Side-chain replacements in a minibinder against an NAD-dependent epimerase/dehydratase family protein

Target, an NAD-dependent epimerase/dehydratase family protein: MATEIDAPDSNAPSAPLIPSEQLIQSLAGQGVRSSVVRLPPSVHGEGDYAFVPTLIRIARDKGVSAYVGDGSSRWSAVHRLDAARLFRLALEKGTAGGVYHGVSDEGVPVRELAEVIGHHLNIPTTTITSEEATEHFGWISAFFSVDCSASSALTQQQLDWQPTHATVLADLKQGHYFAA

Starting binder: GLAVVISASPGLPLRVARLDGELYARPYDPERPPEDIAEIRAGRGRRYSRDSPELSPEARSLAGAVFDEVERAR

Modelled complex:
């Protein structure tokens, strides 16, 4: 479970984000009130073009909704409107060099995501091996090899920010991702 | 004063800045960020546009939601 005070993991899918932390410190040294919002793999909701729609497209193309191994690895998530409000609060009252977590769902087991998708598409949910994951999932496969869970407790306290919109599973169950 | 918030997400390179009540949104590129900040500090930064072609669809969606949130809070 990653927190706001944890350093970025150089061996995780988040490793390309380490320069962002360094930029924040450099800008703060130049007199800018600069901060970073770390966002989870899924920034979901109507207007989402990335993580969840990609999972759904893959499931449609393959005819199965897959997870890797026992599907117990966890992904964090946030509703896009909650993330937008966090950006506003950070702009208004973020500290120079501040690090914030835009997280509502701390860790959703990936099997649960696969099951909801499989149900809505009326296709089987199945496990695949780690060796099969890269071909099946493409760029998303990197998120199965690490724990992508995160906490926003410090952000909620420091910025008086509370997620109030749907969880990722509830949002998926509403059906808007499948209405085509 | 100048405030800057940068997203840290692999698929969502977004920077939002606020200077004297105005919002500026641009793609954040970790390989080129200093030039954008200097332009904003000098008053030459590009204001947010919902149709900005420089933003990816996801970054544009989030930037639009941020802009709406700031407008709603005024």
């Amino acid at each position: 479970m990653a927190t706001e005070i944890d350093a970025p993991d150089s061996n995780a899918p988040s490793a390309p984000l380490i320069p962002s932390e360094q930029l924040i410190q450099s800008l703060a040294g130049q007199g800018v009130r600069s901060s970073v919002v770390r966002l989870p793999p899924s920034v979901h909701g109507e207007g989402d073009y990335a993580f969840v729609p990609t999972l759904i497209r893959i499931a449609r193309d393959k005819g199965v909704s897959a997870y890797v191994g026992d599907g117990s690895s966890r992904w964090s998530a946030v509703h896009r409107l909650d993330a937008a409000r966090l950006f506003r609060l950070a702009l208004e009252k973020g500290t120079a060099g501040g690090v914030y977590h835009g997280v509502s769902d701390e860790g959703v087991p990936v099997r649960e995501l696969a099951e909801v998708i499989g149900h809505h598409l009326n296709i089987p949910t199945t496990t695949i091996t780690s060796e099969e994951a890269t071909e099946h999932f493409g760029w998303i496969s990197a998120f199965f090899s690490v724990d992508c869970s995160a906490s926003s407790a410090l952000t909620q306290q420091q910025l008086d920010w509370q997620p109030t919109h749907a969880t990722v599973l509830a949002d998926l169950k509403q059906g808007h991702y499948f209405a085509a | 004063g100048l405030a800057v918030v940068i997203s840290a997400s692999p698929g969502l390179p977004l920077r939002v800045a606020r200077l004297d009540g105005e919002l500026y949104a641009r793609p954040y590129d970790p390989e080129r960020p200093p030039e954008d900040i200097a332009e904003i500090r000098a008053g030459r930064g590009r204001r947010y546009s919902r149709d900005s072609p420089e933003l990816s669809p996801e970054a544009r969606s989030l930037a639009g939601a941020v802009f709406d949130e700031v407008e709603r809070a005024r």

All structures and binding effects described here are computed predictions, not experimental measurements.

Step 1. Carrying A3L/A8S, the binder is predicted to bind worse than the starting design. Both positions lie in its first strand, which pairs with a target strand. L3 keeps alanine's contact with target L91 and adds R33. S8 stays against target L17 and R38 and keeps the backbone hydrogen bond to V37, but loses the one to L39. Looser strand pairing may contribute, although the two replacements cannot be separated. Neither is kept.

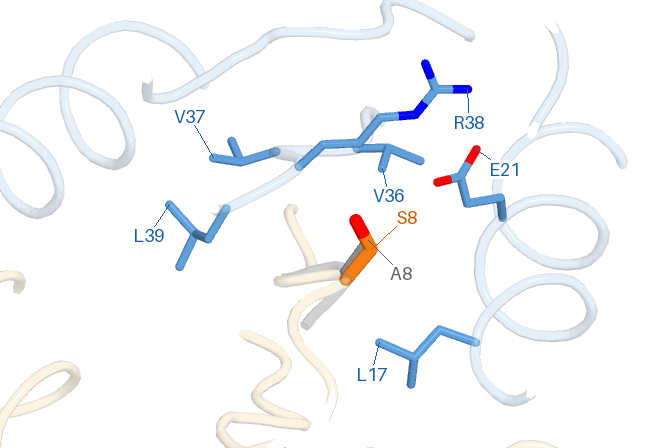
A8S near target L17, V37, R38 and L39, with the old side chain in gray, the new one in orange and target residues in blue. In every panel, a dashed line is a polar contact in that particular model; some don't hold up in repeat predictions, and the text doesn't count them.

Step 2. Our calculations indicate that P30E favors complex formation. The proline, in a binder loop, has no steady contact with the target, and the glutamate only grazes target P16 and L17. So little contact does not explain the gain, though removing proline may let the loop settle more comfortably. E30 enters the working design.

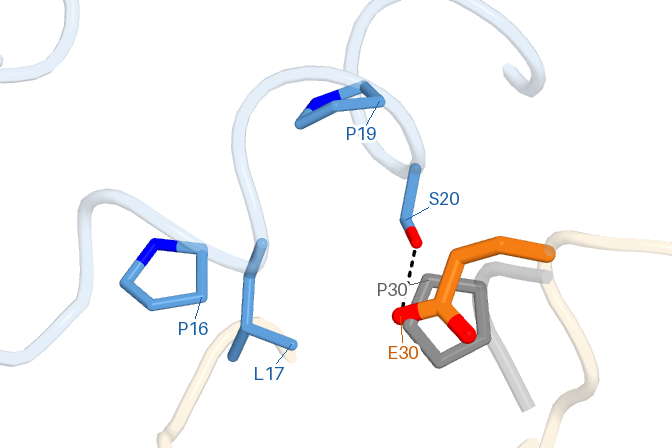
P30E beside target P16, L17, P19 and S20.

Step 3. S7V/E58F, applied to the working design, yields a much looser predicted binder. In the first strand, V7 meets target L39 and F87 as serine does. In the second helix, F58 retains target A50 and adds V43. Elsewhere, binder I6 and P10 gain contacts, but L12 leaves target L39 and L62 leaves target A84 and F87. The added bulk may displace these hydrophobic neighbors, and the pair is dropped.

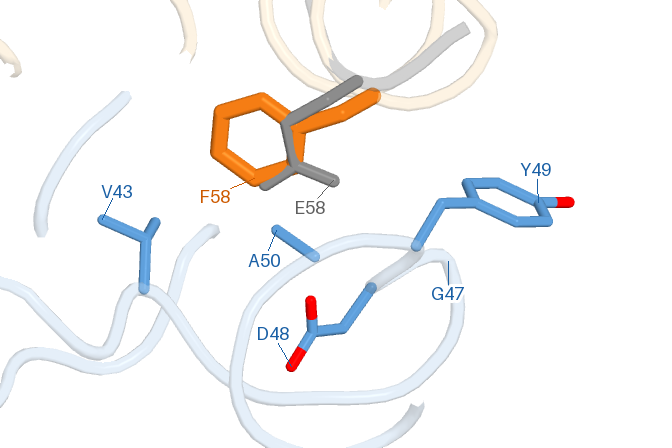
E58F near target V43, Y49 and A50.

Step 4. If the binder undergoes V66F, its complex is expected to form far less readily. V66, in the second helix, rests against target A84 and F87. Phenylalanine keeps F87 but trades A84 for R88 and L91, while binder V16 loses target F87 and binder E69 loses target A84. The ring probably crowds a site suited to a compact hydrophobic side chain. Valine stays.

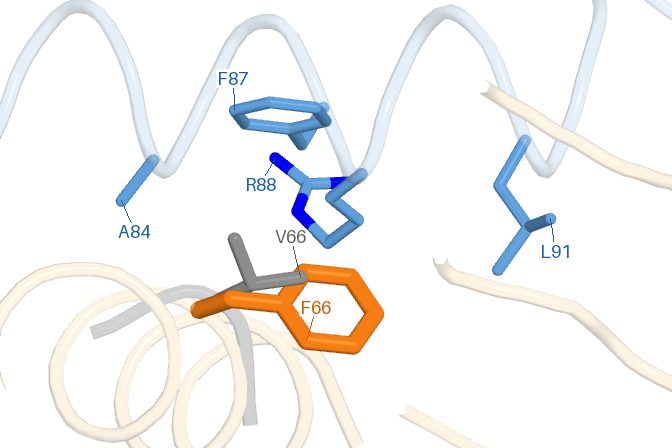
V66F among target A84, F87, R88 and L91.

Step 5. With P10S/I37L, the binder is predicted to bind far worse than the working design. Loop residue P10 brushes target P13, S14, L17 and F143, whereas serine brushes only L17. In the first helix, L37 sits more firmly on target L27 than isoleucine does, but gives up a light contact with V32. Binder V4, L12 and L62 also lose hydrophobic contacts. Losing proline's rigidity may unsettle the loop, but either replacement could be responsible, and both are discarded.

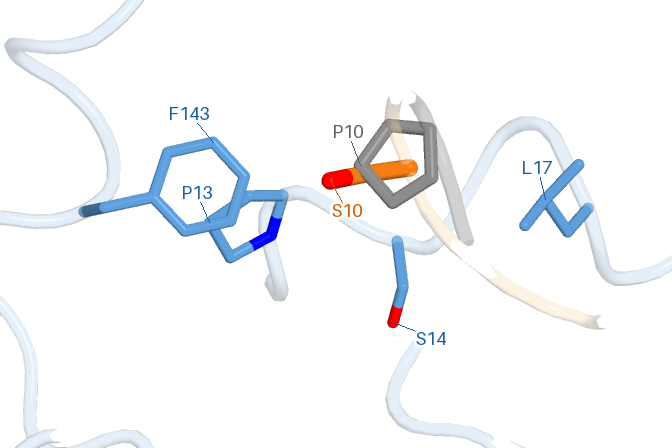
P10S near target P13, S14, L17 and F143.

Step 6. The calculations indicate that A17K/R18M strongly disfavors complex formation. In the binder's second strand, K17 touches target L91 as lightly as alanine does. M18 leans more firmly on L91 but loses arginine's faint contact with target E92, and with it any charge attraction. Nearby, binder L2 loses its backbone hydrogen bond to target R33 and binder V4 leaves target V32, suggesting that the end of the paired strand frays. The working design is unchanged.

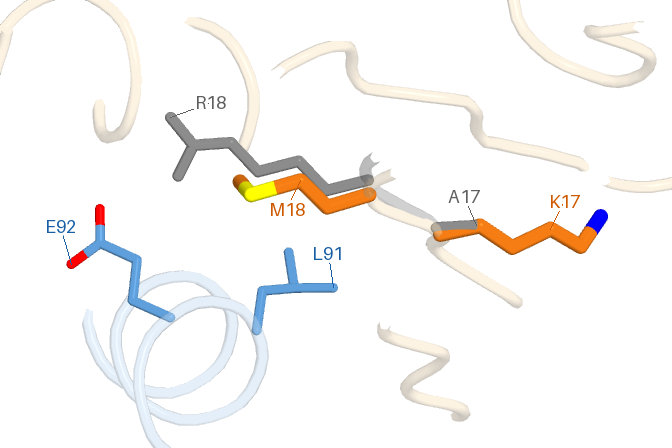
A17K/R18M beside target L91 and E92.

Step 7. Applying E30Q yields a binder predicted to be about equivalent to the working design. Where glutamate only skims target P16 and L17, the glutamine amide forms hydrogen bonds to their backbone and rests against P16. These bonds bring no clear advantage, perhaps because they merely replace bonds to water. The negative charge also appears dispensable, but E30 is retained.

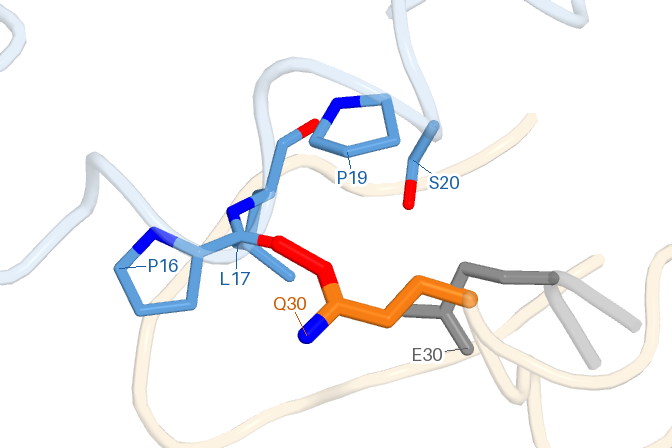
E30Q beside target P16 and L17.

Step 8. If the binder undergoes G11L/E58A, its complex is expected to form more readily. G11, in the loop after the first strand, has no steady target contact, whereas leucine reaches the target's aromatic F51, W139 and F143. A58 exchanges glutamate's contact with target A50 for a light touch on Y49 and A50. Covering the aromatic patch is the likeliest source of the gain, although neither replacement is tested alone. Both join the working design.

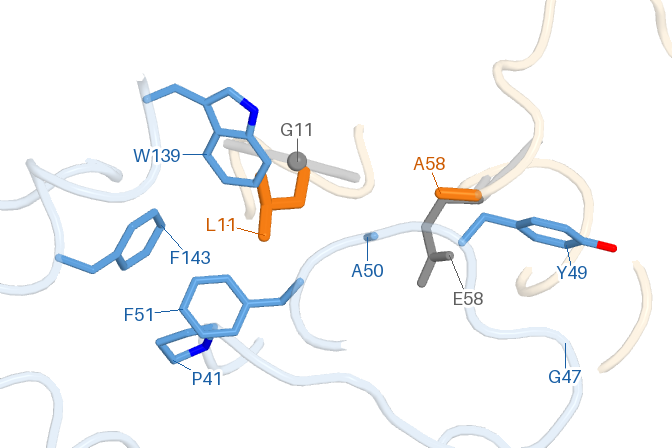
G11L/E58A near target Y49, A50, F51, W139 and F143.

Step 9. Bearing I6A/S7I, the binder is predicted to bind far worse than the working design. A6 preserves the backbone hydrogen bonds to target S35 and V37 and the contact with I24, but no longer reaches S20 or V36. I7 adds target F87 to serine's contact with L39, while binder S9 and L12 lose L39 and binder V4 loses target V32. As in step 3, a larger residue at position 7 accompanies the loss of L12's contact, which hints at crowding. The pair is set aside.

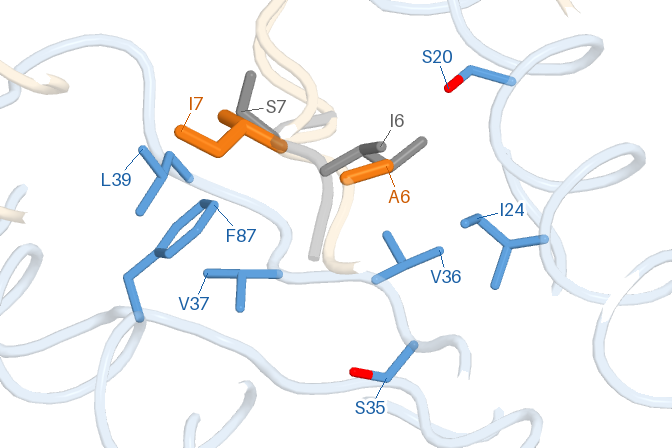
I6A/S7I near target S20, I24, V36, L39 and F87.

Step 10. By our calculations, P10H/V66A strongly disfavors complex formation. Histidine trades proline's contact with target S14 for P13, P16 and L17, and forms a hydrogen bond to the P13 backbone. A66 still meets target A84 but falls short of F87, which binder V16 also loses. Together with step 4, this suggests that valine is about the size that position 66 needs, though the loss of proline may matter too. Neither replacement is adopted.

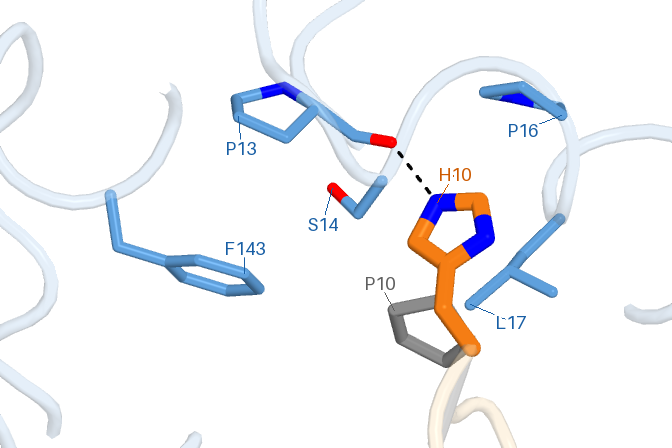
P10H near target P13, S14, P16 and L17.

Step 11. Y28N/P33F, applied to the working design, yields a tighter predicted binder. In the loop, N28 only grazes target L17 and S20, where tyrosine lies against S20. In the first helix, P33 reaches only target L23, whereas phenylalanine spans L23, I24 and L27. Binder S7 loses its hold on target L39. Fuller coverage of the hydrophobic face of the target helix plausibly drives the gain, and the smaller N28 may make room for it. Both are carried forward.

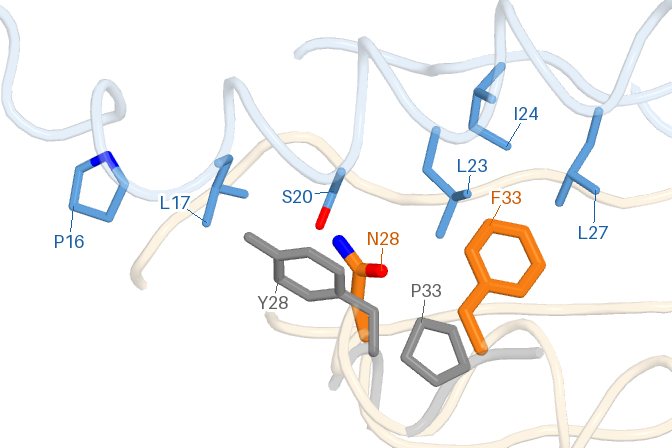
Y28N/P33F near target L17, S20, L23, I24 and L27.

Step 12. If the binder undergoes L11F/E30D, its complex is expected to form less readily. F11 keeps leucine's aromatic partners and adds target A50 and I140. The shorter D30 shifts from target P19 to a hydrogen bond with S20. Meanwhile, binder P10 loses target P13 and binder L62 loses target F87. The new contacts may come at the expense of the fit elsewhere, and L11 and E30 remain.

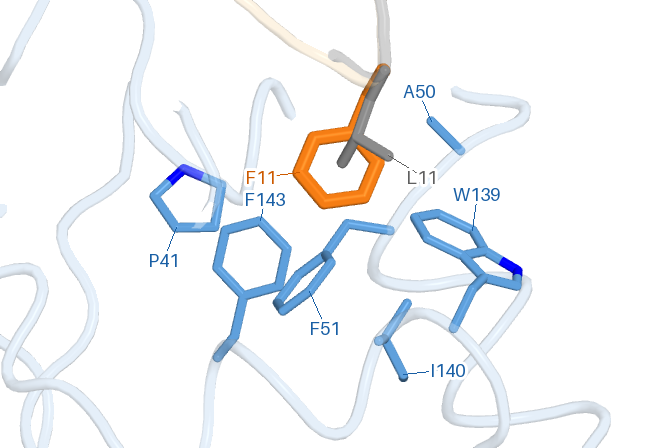
L11F among target A50, F51, W139, I140 and F143.

Step 13. Carrying I6A, the binder is predicted to bind about as well as the working design. Alanine gives up isoleucine's contacts with target S20, I24 and V36 but keeps the backbone hydrogen bonds to S35 and V37, and binder L14 gains target F87. The backbone thus seems to matter more here than the side chain. This points to S7I as the main liability in step 9, with the caveat that binder F33 now also covers target I24 and could compensate. I6 is kept.

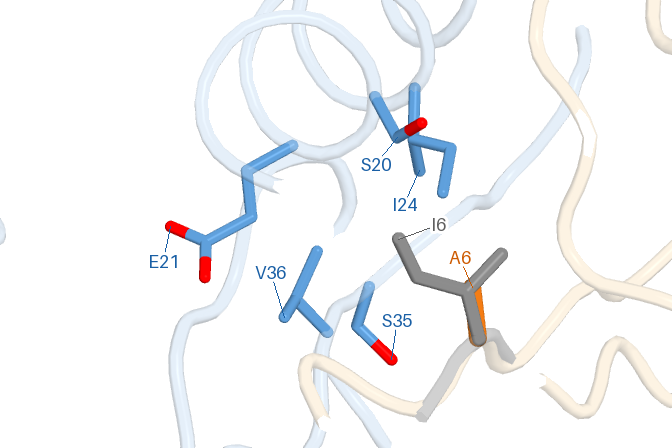
I6A near target S20, I24, S35 and V36.

Step 14. Our calculations indicate that S7L/E30D disfavors complex formation. L7 presses against target L39 and F87, which serine only brushes. D30 keeps target P19, adds L23 and again forms a hydrogen bond to S20. Binder L12 loses target L39, as with valine or isoleucine at position 7, and binder L62 loses target F87. Crowding is again plausible, but aspartate also features in step 12 and may share the cost. Both are rejected.

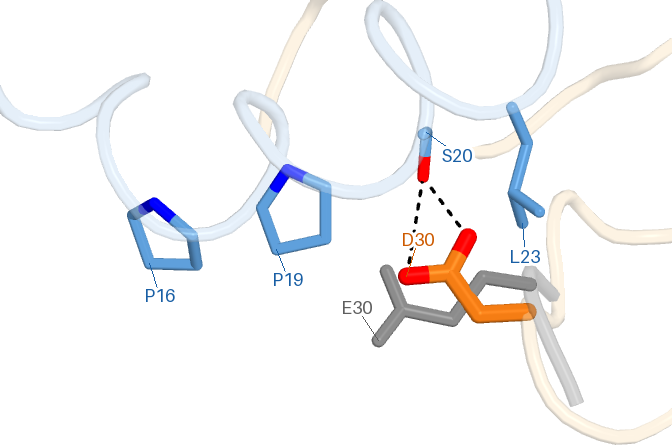
E30D beside target P19, S20 and L23.

Step 15. Applied to the working design, L2K/A73M yields a much looser predicted binder. Near the binder's N terminus, K2 keeps the backbone hydrogen bond to target R33 but loses leucine's hydrophobic contact with V32. In the second helix, M73 meets only target R88, as alanine does. Binder F33 loses target L27, which binder I37 picks up, and binder E69 loses target A84. A charge beside hydrophobic V32 may be unfavorable, though methionine's part is unresolved. Neither is retained.

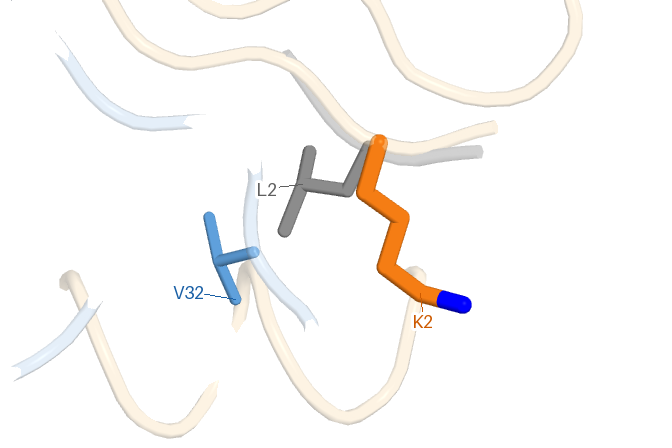
L2K beside target V32.

The best design overall carries G11L/Y28N/P30E/P33F/E58A. It is predicted to bind far better than the starting design, and its interface is modelled with confidence.

Final binder: GLAVVISASPLLPLRVARLDGELYARPNDEERFPEDIAEIRAGRGRRYSRDSPELSPAARSLAGAVFDEVERAR

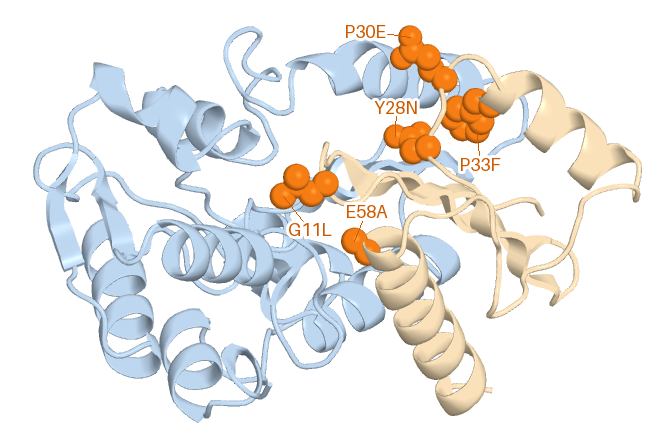
The final complex, with the target in pale blue, the binder in pale orange and side chains that differ from the start as orange spheres.

The predictions favor a binder whose L2, V4, I6 and A8 pair through their backbone with target R33, S35 and V37, although the side chain at position 6 can be small. Hydrophobic V5, V16, L62 and V66 surround target F87, and V5 and V16 also cover L91. Binder S61 forms hydrogen bonds to target G47 and R80, and binder E69 makes a salt bridge with target R88. These polar anchors persist from the start but are not themselves varied.

Around this core, the favored design places leucine at position 11 on target F51, W139 and F143, and phenylalanine at 33 across target L23, I24 and L27, accompanied by the smaller A58 and N28. At position 30, glutamate or glutamine is preferred to proline, while aspartate appears only in disfavored pairs. Phenylalanine at 66 is strongly disfavored. Evidence from paired replacements also argues against enlarging S7, shrinking V66, replacing P10, putting lysine at position 2 or introducing A17K/R18M. Overall, the predictions favor covering unused hydrophobic surface while leaving the strand pairing and the fit around target L39 and F87 undisturbed.